# What does this DUF3795 domain surface want from a helical minibinder?

The target is a DUF3795 domain-containing protein from Bacteria, and the binder is an 88-residue minibinder that covers a mostly helical face of it. That face is rich in arginine and lysine, with a few acidic residues among them and several exposed aromatic rings. A binder therefore has to satisfy a lot of positive charge and also find greasy places to pack. All structures and outcomes below were computed by a prediction model; nobody measured binding, so whether any of these designs really binds is unknown.

Target sequence: MKRRDFLEVAGAGLVAAQALGQTPNAQAAAPTGAAAEKLLAPPCGIYCAVCPGYRNGNCHGCPCPCGQCEGARYAAACDIVNCTRERKIESCADCPDLPCTKLIMRANDPVWRTGAVSLENLRRRKRIGTAAWLAEQKQFWSDQKKRDRWLVFYRDCAERDKTFGK

Starting binder sequence: MDYLEKYEERLELHFKISDLKYLISKLNKKISKEDMPKSIQEIIKEYEGELKQLLTILYELLVESEDRELNKKYADFVKEQIEEIENK

Backbone model:
């Protein structure tokens, strides 16, 4: 299996959970209020509200403290989440090394370039703060055509990943 | 200008760059270089030319941005990709 540092690892985590014959228990421990909103702004700079796992209810955002949803299970193995925990920062927007080699390598993936989207988002979060960034992302993604296009893009990246390198 | 309009333009630019990188890589892996028809070689060169153009636009956006100091490392990496294409 190829070693990748970008967002499709969330998809790989979903597949692994389903392969174990277990479905994440996303309903029992979902955060509410401010905690739920914070999970839409994960350390890697993706806006979780547009991710397939969040939209279908299997993921509460990353890293979710519930310990049970996809966002909690994926975060346990995520290099970005682990790095921010080691550095005691909330996200890569707070990192003095932004943009680091891990994020740049993700931005250069010919299959998944959501890492480049993460760099865009993290630069903006650093400039205006996470609360204002969440408001901007909510506004940008309020357009259903943009949300649907993102799902098509995500699905296409996943299909490319199945065949890339063959 | 409105940040979100420029944001959307940069997202579209990244999608196009990813598509070209994917297509070039897939063609190179499907057919060995020694067996590759000239028509396919020409298609790859056209895609590489388009990729270089888009990477140049991305480079200029990164260095002309108000965040140019933050962008420097990524801009340098993009420039390396452009040079790799030029050296083929």
């Amino acid at each position: 299996m190829k070693r990748r540092d970008f967002l499709e690892v969330a998809g790989a985590g979903l597949v692994a959970a389903q392969a174990l014959g277990q479905t994440p228990n996303a309903q029992a421990a979902a955060p509410t209020g401010a905690a739920a909103e914070k999970l839409l702004a994960p350390p890697c700079g993706i806006y979780c509200a547009v991710c397939p796992g969040y939209r279908n209810g299997n993921c509460h955002g990353c890293p979710c403290p519930c310990g049970q949803c996809e966002g909690a299970r994926y975060a346990a193995a995520c290099d970005i989440v682990n790095c921010t925990r080691e550095r005691k920062i909330e996200s890569c927007a707070d990192c003095p090394d932004l943009p680091c080699t891990k994020l740049i390598m993700r931005a250069n993936d010919p299959v998944w370039r959501t890492g480049a989207v993460s760099l865009e988002n993290l630069r903006r979060r650093k400039r205006i703060g996470t609360a204002a960034w969440l408001a901007e992302q909510k506004q940008f993604w309020s357009d259903q055509k943009k949300r649907d296009r993102w799902l098509v893009f995500y699905r296409d990246c996943a299909e490319r990943d199945k065949t890339f390198g063959k | 200008m409105d940040y979100l309009e420029k944001y959307e333009e940069r997202l579209e630019l990244h999608f196009k760059i990813s598509d070209l990188k994917y297509l070039i890589s897939k063609l190179n892996k499907k057919i060995s270089k020694e067996d590759m028809p000239k028509s396919i070689q020409e298609i790859i060169k056209e895609y590489e030319g388009e990729l270089k153009q888009l990477l140049t636009i991305l480079y200029e956006l990164l260095v002309e941005s108000e965040d140019r100091e933050l962008n420097k490392k990524y801009a340098d990496f993009v420039k390396e990709q452009i040079e790799e294409i030029e050296n083929k």

The binder's first helix does most of the work. Its early residues (Y3, L4, Y7, E8, L11) met the target's E120, N121, E136, Q137, Q139, F140 and K146. Its middle (F15, S18, D19, Y22) met R113, F153 and R160, and its far end (S25, K29) reached the loop residues F164 and G165. A loop carrying E66 and D67 faced R127, while L70, N71, K73, Y74, F77 and Q81 on the third helix covered I104, N108, L119 and R123. The starting design was the first baseline. Each variant was compared with the baseline of its moment, and replaced it only where stated.

## 1. S25G

This variant replaced S25, near the end of the binder's first helix, with glycine. Predicted affinity stayed about the same, and the baseline was kept. S25 had packed against the target's F164, and G25 made only slight contact there. A few neighbouring contacts also disappeared, including F15 against R113 and K21 against P110. Serine is small, so there was probably little packing to lose.

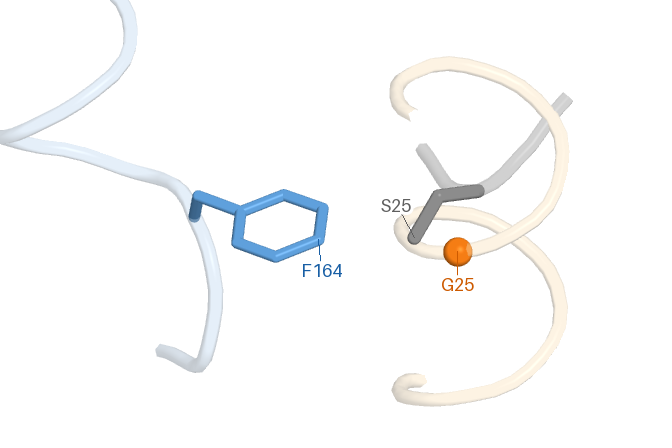
Close-up of S25G beside the target's F164, with the old side chain in gray, the new one in orange and the target's residues in blue. These views use one predicted model apiece and draw its polar contacts as dashes; some don't hold up in repeat predictions, and the text doesn't count them.

## 2. F15L/N71L

Two replacements came together here: F15L in the middle of the first helix and N71L on the third. Predicted affinity was essentially unchanged, so the baseline stayed. L15 still packed on the target's R113 and F153, as F15 had. L71 kept its packing on R123 but lost the hydrogen bond that N71 had made to it. Meanwhile the binder's D67 gained a salt bridge with R123, which may have made up for that loss.

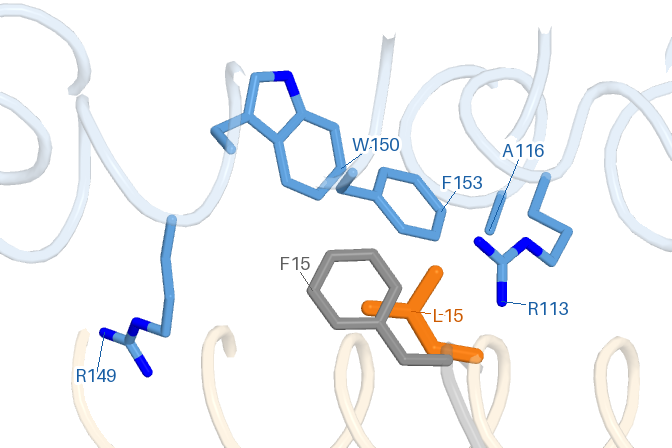
Close-up of F15L with the target's R113, A116, R149, W150 and F153.

## 3. R10S

R10, on the first helix, was replaced by serine. Predicted affinity rose, and this variant became the new baseline. R10 had formed a salt bridge with the target's E120 but also sat close to R123, another positive charge. S10 made no lasting contact of its own. Around it, Y3 gained a hydrogen bond to E120, Y7 packed on N121, and D67 formed a salt bridge with R123. In exchange, K21 lost its packing on P110 and N71 its hydrogen bond to R123. A likely reading is that relieving the repulsion with R123 was worth more than the lost salt bridge.

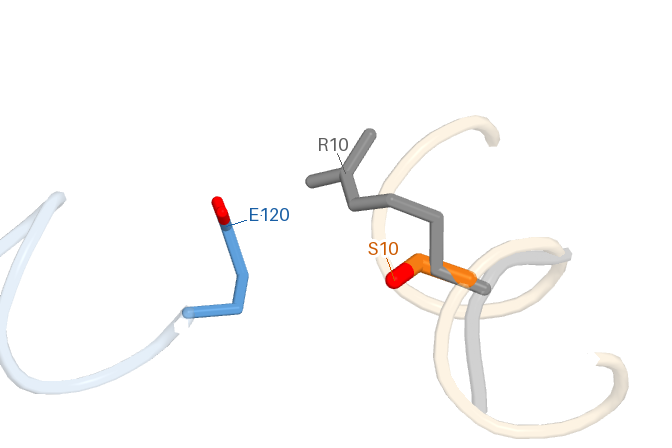
Close-up of R10S with the target's E120.

## 4. S25L

Position 25 came up again, this time with leucine in place of serine. The model saw no real change in predicted affinity, and the R10S design remained the baseline. L25 packed on the target's F164 just as S25 had, and the binder's K29 now packed on F164 too. With glycine also neutral here in the starting design, the size of this side chain seems to matter little to the prediction.

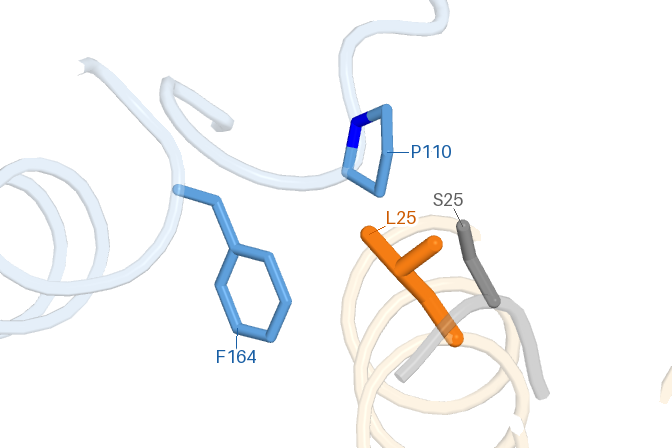
Close-up of S25L with the target's P110 and F164.

## 5. D19E

D19, midway along the first helix, was replaced by glutamate, which has the same charge on a longer chain. Predicted affinity held steady, and the baseline did not move. In this baseline D19 bridged two target arginines, R113 and R160, while lying near the like-charged D156. E19 kept both salt bridges and was no longer close to D156. K21 also regained packing on P110. The preserved negative charge plausibly explains why so little changed.

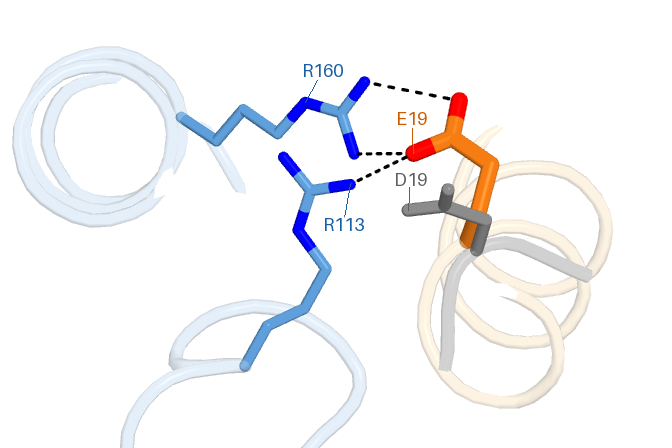
Close-up of D19E with the target's R113 and R160.

## 6. H14S/K21Y

This variant combined H14S and K21Y, both on the first helix. Predicted affinity increased, and the pair was carried forward as the new baseline. H14 had packed on the target's A116, whereas S14 only grazed its surroundings. K21 had made a hydrogen bond to N108, and Y21 instead packed on P110 and F164.

Elsewhere, L4 gained packing on E136, F15 on R149 and I17 on R113. The losses were F15's packing on R113, D19's salt bridge with R113, and S18's hydrogen bond to the backbone of D109. An aromatic ring suits a proline and a phenylalanine better than a charged lysine does, so Y21 may have helped, but the two replacements were never tested apart.

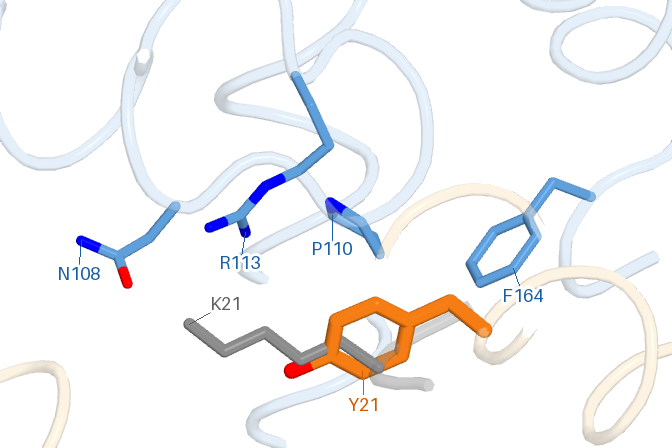
Close-up of K21Y with the target's N108, P110, R113 and F164.

## 7. Y3D/F15W

Y3D, near the start of the first helix, was paired with F15W in its middle. Predicted affinity fell sharply, and the baseline was retained. Y3 had packed on the target's E120, R124 and E136 and hydrogen-bonded to E120; D3 kept only a salt bridge with R124. W15 held on to R149 and F153 and picked up V152, but lost W150. L4 also lost its packing on E136 and Q139.

Putting a negative charge near E120 and E136 is a plausible cause, though the contribution of F15W can't be separated out.

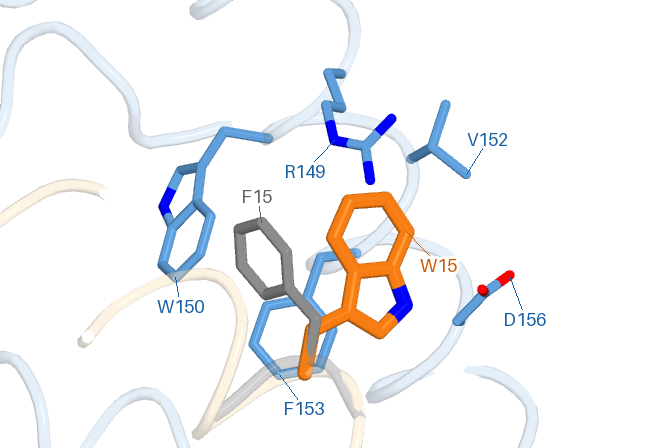
Close-up of F15W with the target's R149, W150, V152, F153 and D156.

## 8. Y22G/Q81E

Here Y22G on the first helix was joined by Q81E on the third. Predicted affinity decreased, so the baseline stayed in place. Y22 had packed on the target's R160, and G22 hardly reached it. Q81 had made only light contact with R3 and N108, while E81 formed a hydrogen bond to N108 and a salt bridge with R113. Those new polar contacts did not rescue the variant. Losing the ring over R160 may be the reason, but the pair was tested only as a pair.

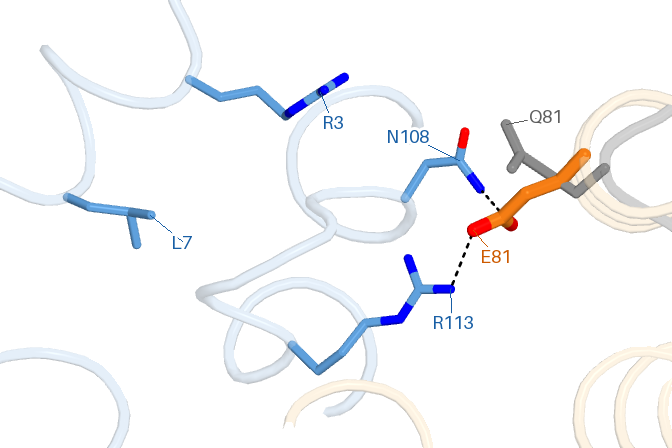
Close-up of Q81E with the target's R3, L7, N108 and R113.

## 9. Q81L

Q81 on the third helix was replaced by leucine, with nothing else altered. Predicted affinity dropped by a large margin, and the baseline held. Q81 had brushed only lightly against the target's R3 and N108, and L81 had no lasting contact at all. The whole binder was placed differently: I17 lost R113, S18 lost its hydrogen bond to the backbone of V111, and Y21 exchanged F164 for R113. The slight contacts of Q81 itself don't explain so large an effect.

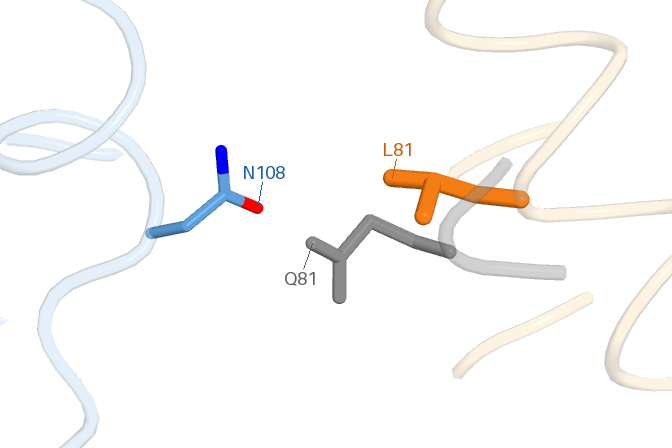
Close-up of Q81L with the target's N108, the old binder laid onto the new pose.

## 10. E8D

E8, on the first helix, was replaced by aspartate, one carbon shorter. The prediction barely distinguished the two, and the baseline was left as it was. E8 had packed on the target's F140 and K146. D8 still packed on F140 and formed a salt bridge with K146. Keeping a negative charge beside a lysine is the simplest explanation for the steady result.

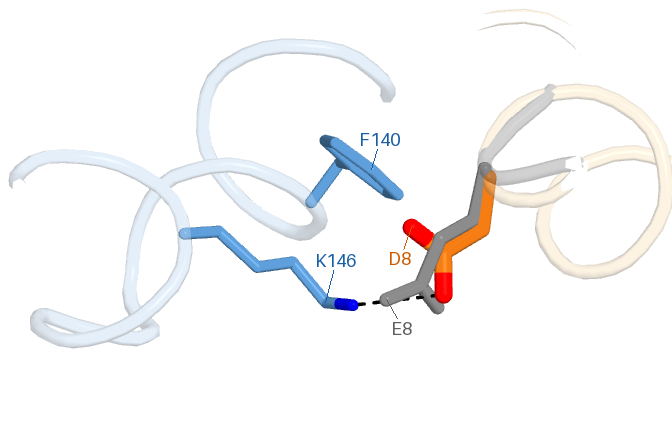
Close-up of E8D with the target's F140 and K146.

## 11. Y21D

The tyrosine introduced at position 21 was replaced by aspartate. Predicted affinity fell steeply, and Y21 stayed in the baseline. Y21 had packed on the target's P110 and F164. D21 kept P110 and gained a salt bridge with R113, but lost F164. S18's hydrogen bond to the backbone of V111 and S25's to the backbone of G165 vanished as well. Even with a favorable charge pair, a small acid probably can't replace an aromatic ring beside F164.

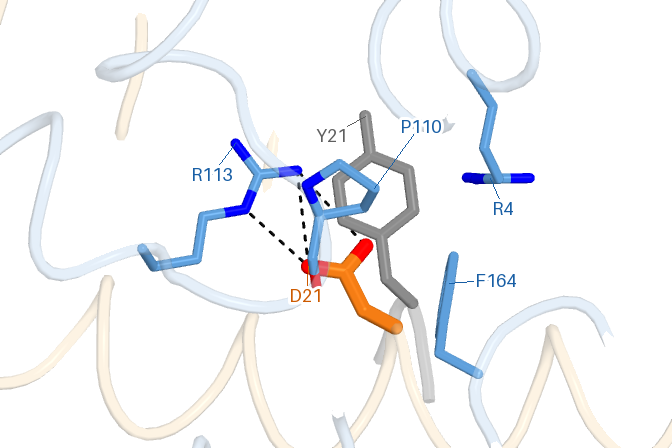
Close-up of Y21D with the target's R4, P110, R113 and F164.

## 12. Y22R/E84K

Y22R on the first helix came with E84K near the end of the third. Predicted affinity declined, and the baseline was kept. R22 still packed on the target's R160, but D19 lost its salt bridge with that same arginine. Y21 also lost F164, and S25 its hydrogen bond to the backbone of G165. E84 had only grazed R3, and K84 made no steady contact. A second arginine against R160 would be expected to repel it, although E84K may have contributed too.

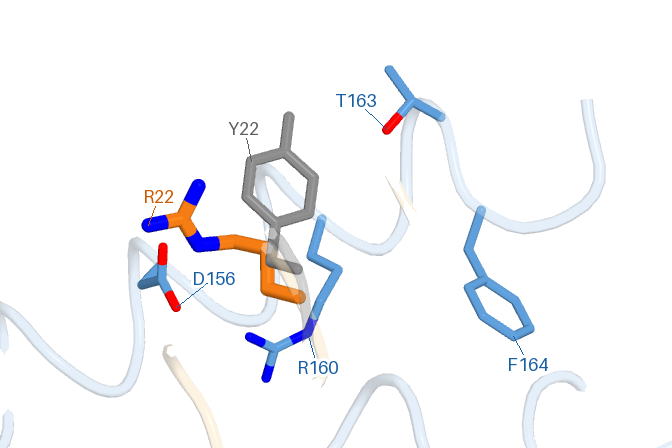
Close-up of Y22R with the target's D156, R160, T163 and F164.

## 13. S14T/Y22F

S14T and Y22F, both on the first helix, were made together. Predicted affinity came out level with the baseline, which therefore stood. T14 packed on the target's R113 and F153, where S14 had made only glancing contact. F22 packed on R160 just as Y22 had, while Y21 lost its packing on F164. Because phenylalanine keeps the ring and drops only the hydroxyl, the ring is probably the part of Y22 that counts, unless S14T masked a loss.

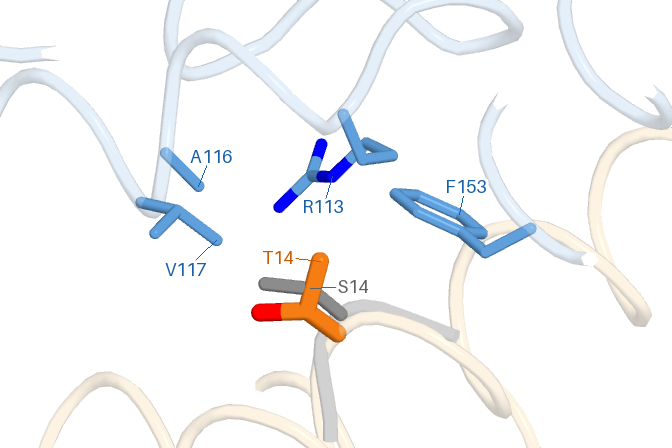
Close-up of S14T with the target's R113, A116, V117 and F153.

## 14. I17Q/K29R

This variant carried I17Q and K29R, at the middle and the far end of the first helix. Predicted affinity plunged, and the baseline was unchanged. I17 had packed on the target's R113, while K29 had packed on K166 and hydrogen-bonded to its backbone. The model could not place the variant reliably, so its new contacts can't be read. Swapping greasy I17 for a polar side chain is one possible cause; the data don't assign the blame.

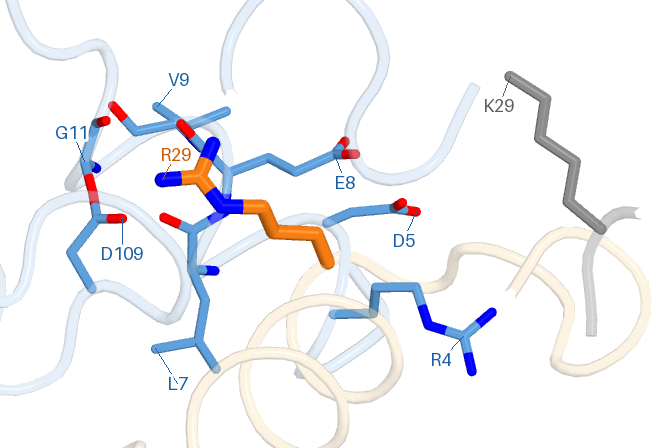
Close-up of K29R with the target's R4, D5, L7, E8, V9, G11 and D109, the variant laid onto the earlier design's pose.

## 15. Y7K/S25G

Y7K, early in the first helix, was combined with S25G near its end. Predicted affinity went down, and the baseline remained. Y7 had packed on the target's E120, N121 and F140, with hydrogen bonds to N121 and Q137. K7 kept only E120 and the bond to N121. G25 lost the hydrogen bond S25 had made to the backbone of G165. The binder also shifted, and L4 and E8 lost contacts.

S25G alone was neutral in the starting design, which makes loss of the Y7 ring the likelier culprit, but that earlier test lacked the G165 bond.

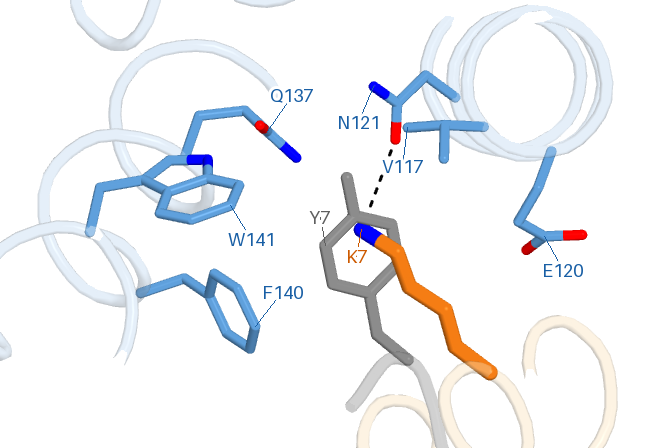
Close-up of Y7K with the target's V117, E120, N121, Q137, F140 and W141.

## 16. K29F/N71Q

K29F at the far end of the first helix was paired with N71Q on the third. Predicted affinity fell heavily, and the baseline was not replaced. K29 had packed on the target's K166 and bonded to its backbone, whereas N71 had only skimmed R123. Again the model gave no trustworthy placement, so there are no new contacts to compare. Phenylalanine cannot make K29's side-chain hydrogen bond, which may have hurt, but N71Q was present too.

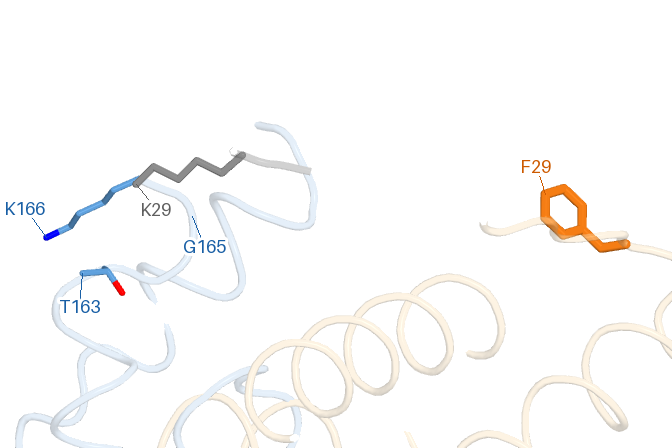
Close-up of K29F with the target's T163, G165 and K166, the variant laid onto the earlier design's pose.

## 17. L4Y/E80Q

The last variant joined L4Y, near the start of the first helix, with E80Q on the third. Predicted affinity slipped below the baseline, which was kept. L4 had packed on the target's E136, Q139 and F140. Y4 gained hydrogen bonds to E136 and Q137 but lost Q139. Y3 lost E136, Y21 lost F164, and E66 lost its packing on R127. Residue 80 touched nothing before or after. The bulkier tyrosine may have disturbed its neighbours, though that is only an inference.

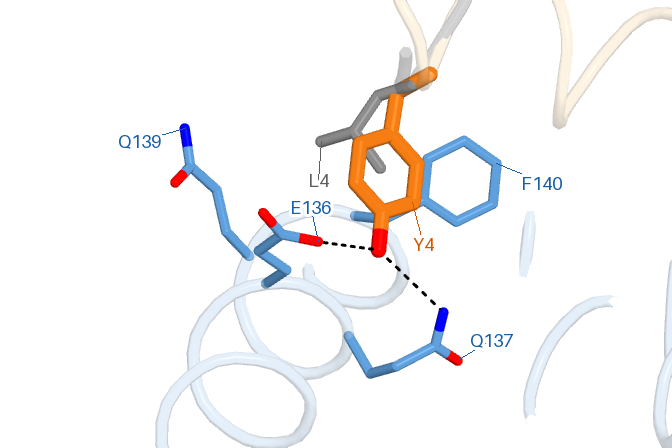
Close-up of L4Y with the target's E136, Q137, Q139 and F140.

## The design that came out on top

The best design overall was the baseline set by H14S/K21Y, which also carried R10S. Its predicted affinity was higher than that of the starting design.

Final binder sequence: MDYLEKYEESLELSFKISDLYYLISKLNKKISKEDMPKSIQEIIKEYEGELKQLLTILYELLVESEDRELNKKYADFVKEQIEEIENK

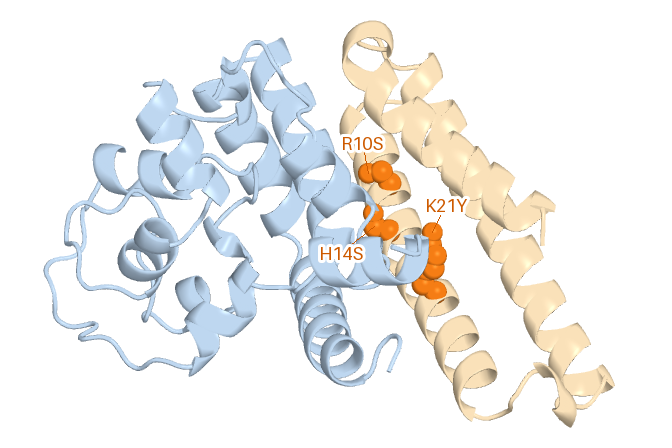
The whole final complex, with the target in pale blue, the binder in pale orange and the side chains that differ from the start as orange spheres.

## What this target wants from a binder

The predictions favor a first helix that is greasy and aromatic where it meets the target's rings, and negative where it meets its arginines and lysines. Near the start of that helix, Y3, L4 and Y7 cover E120, E136 and F140. Every replacement tried at those three positions came with a loss, though always alongside a second edit. At position 8, either acid serves beside K146.

At position 10, the predictions favor a small neutral residue over an arginine close to R123. Position 15 accepts phenylalanine or leucine against R113 and F153; tryptophan appeared only in a failing pair. At position 19, keep an acid for R160. Position 21 wants an aromatic ring against P110 and F164, and aspartate there was costly even by itself. Position 22 also seems to want a ring over R160: phenylalanine was tolerated, while glycine and arginine each appeared in a weaker pair.

Position 25 is forgiving. K29 is best left alone, since both variants that changed it did very badly, each with a second edit. Q81 should not become leucine, even though its contacts don't show why.

The broader caution is that a new salt bridge or hydrogen bond did not reliably pay for lost packing. On this surface, the predictions favor keeping the rings in place first, then matching charge around them, and avoiding extra positive charge beside the target's arginines.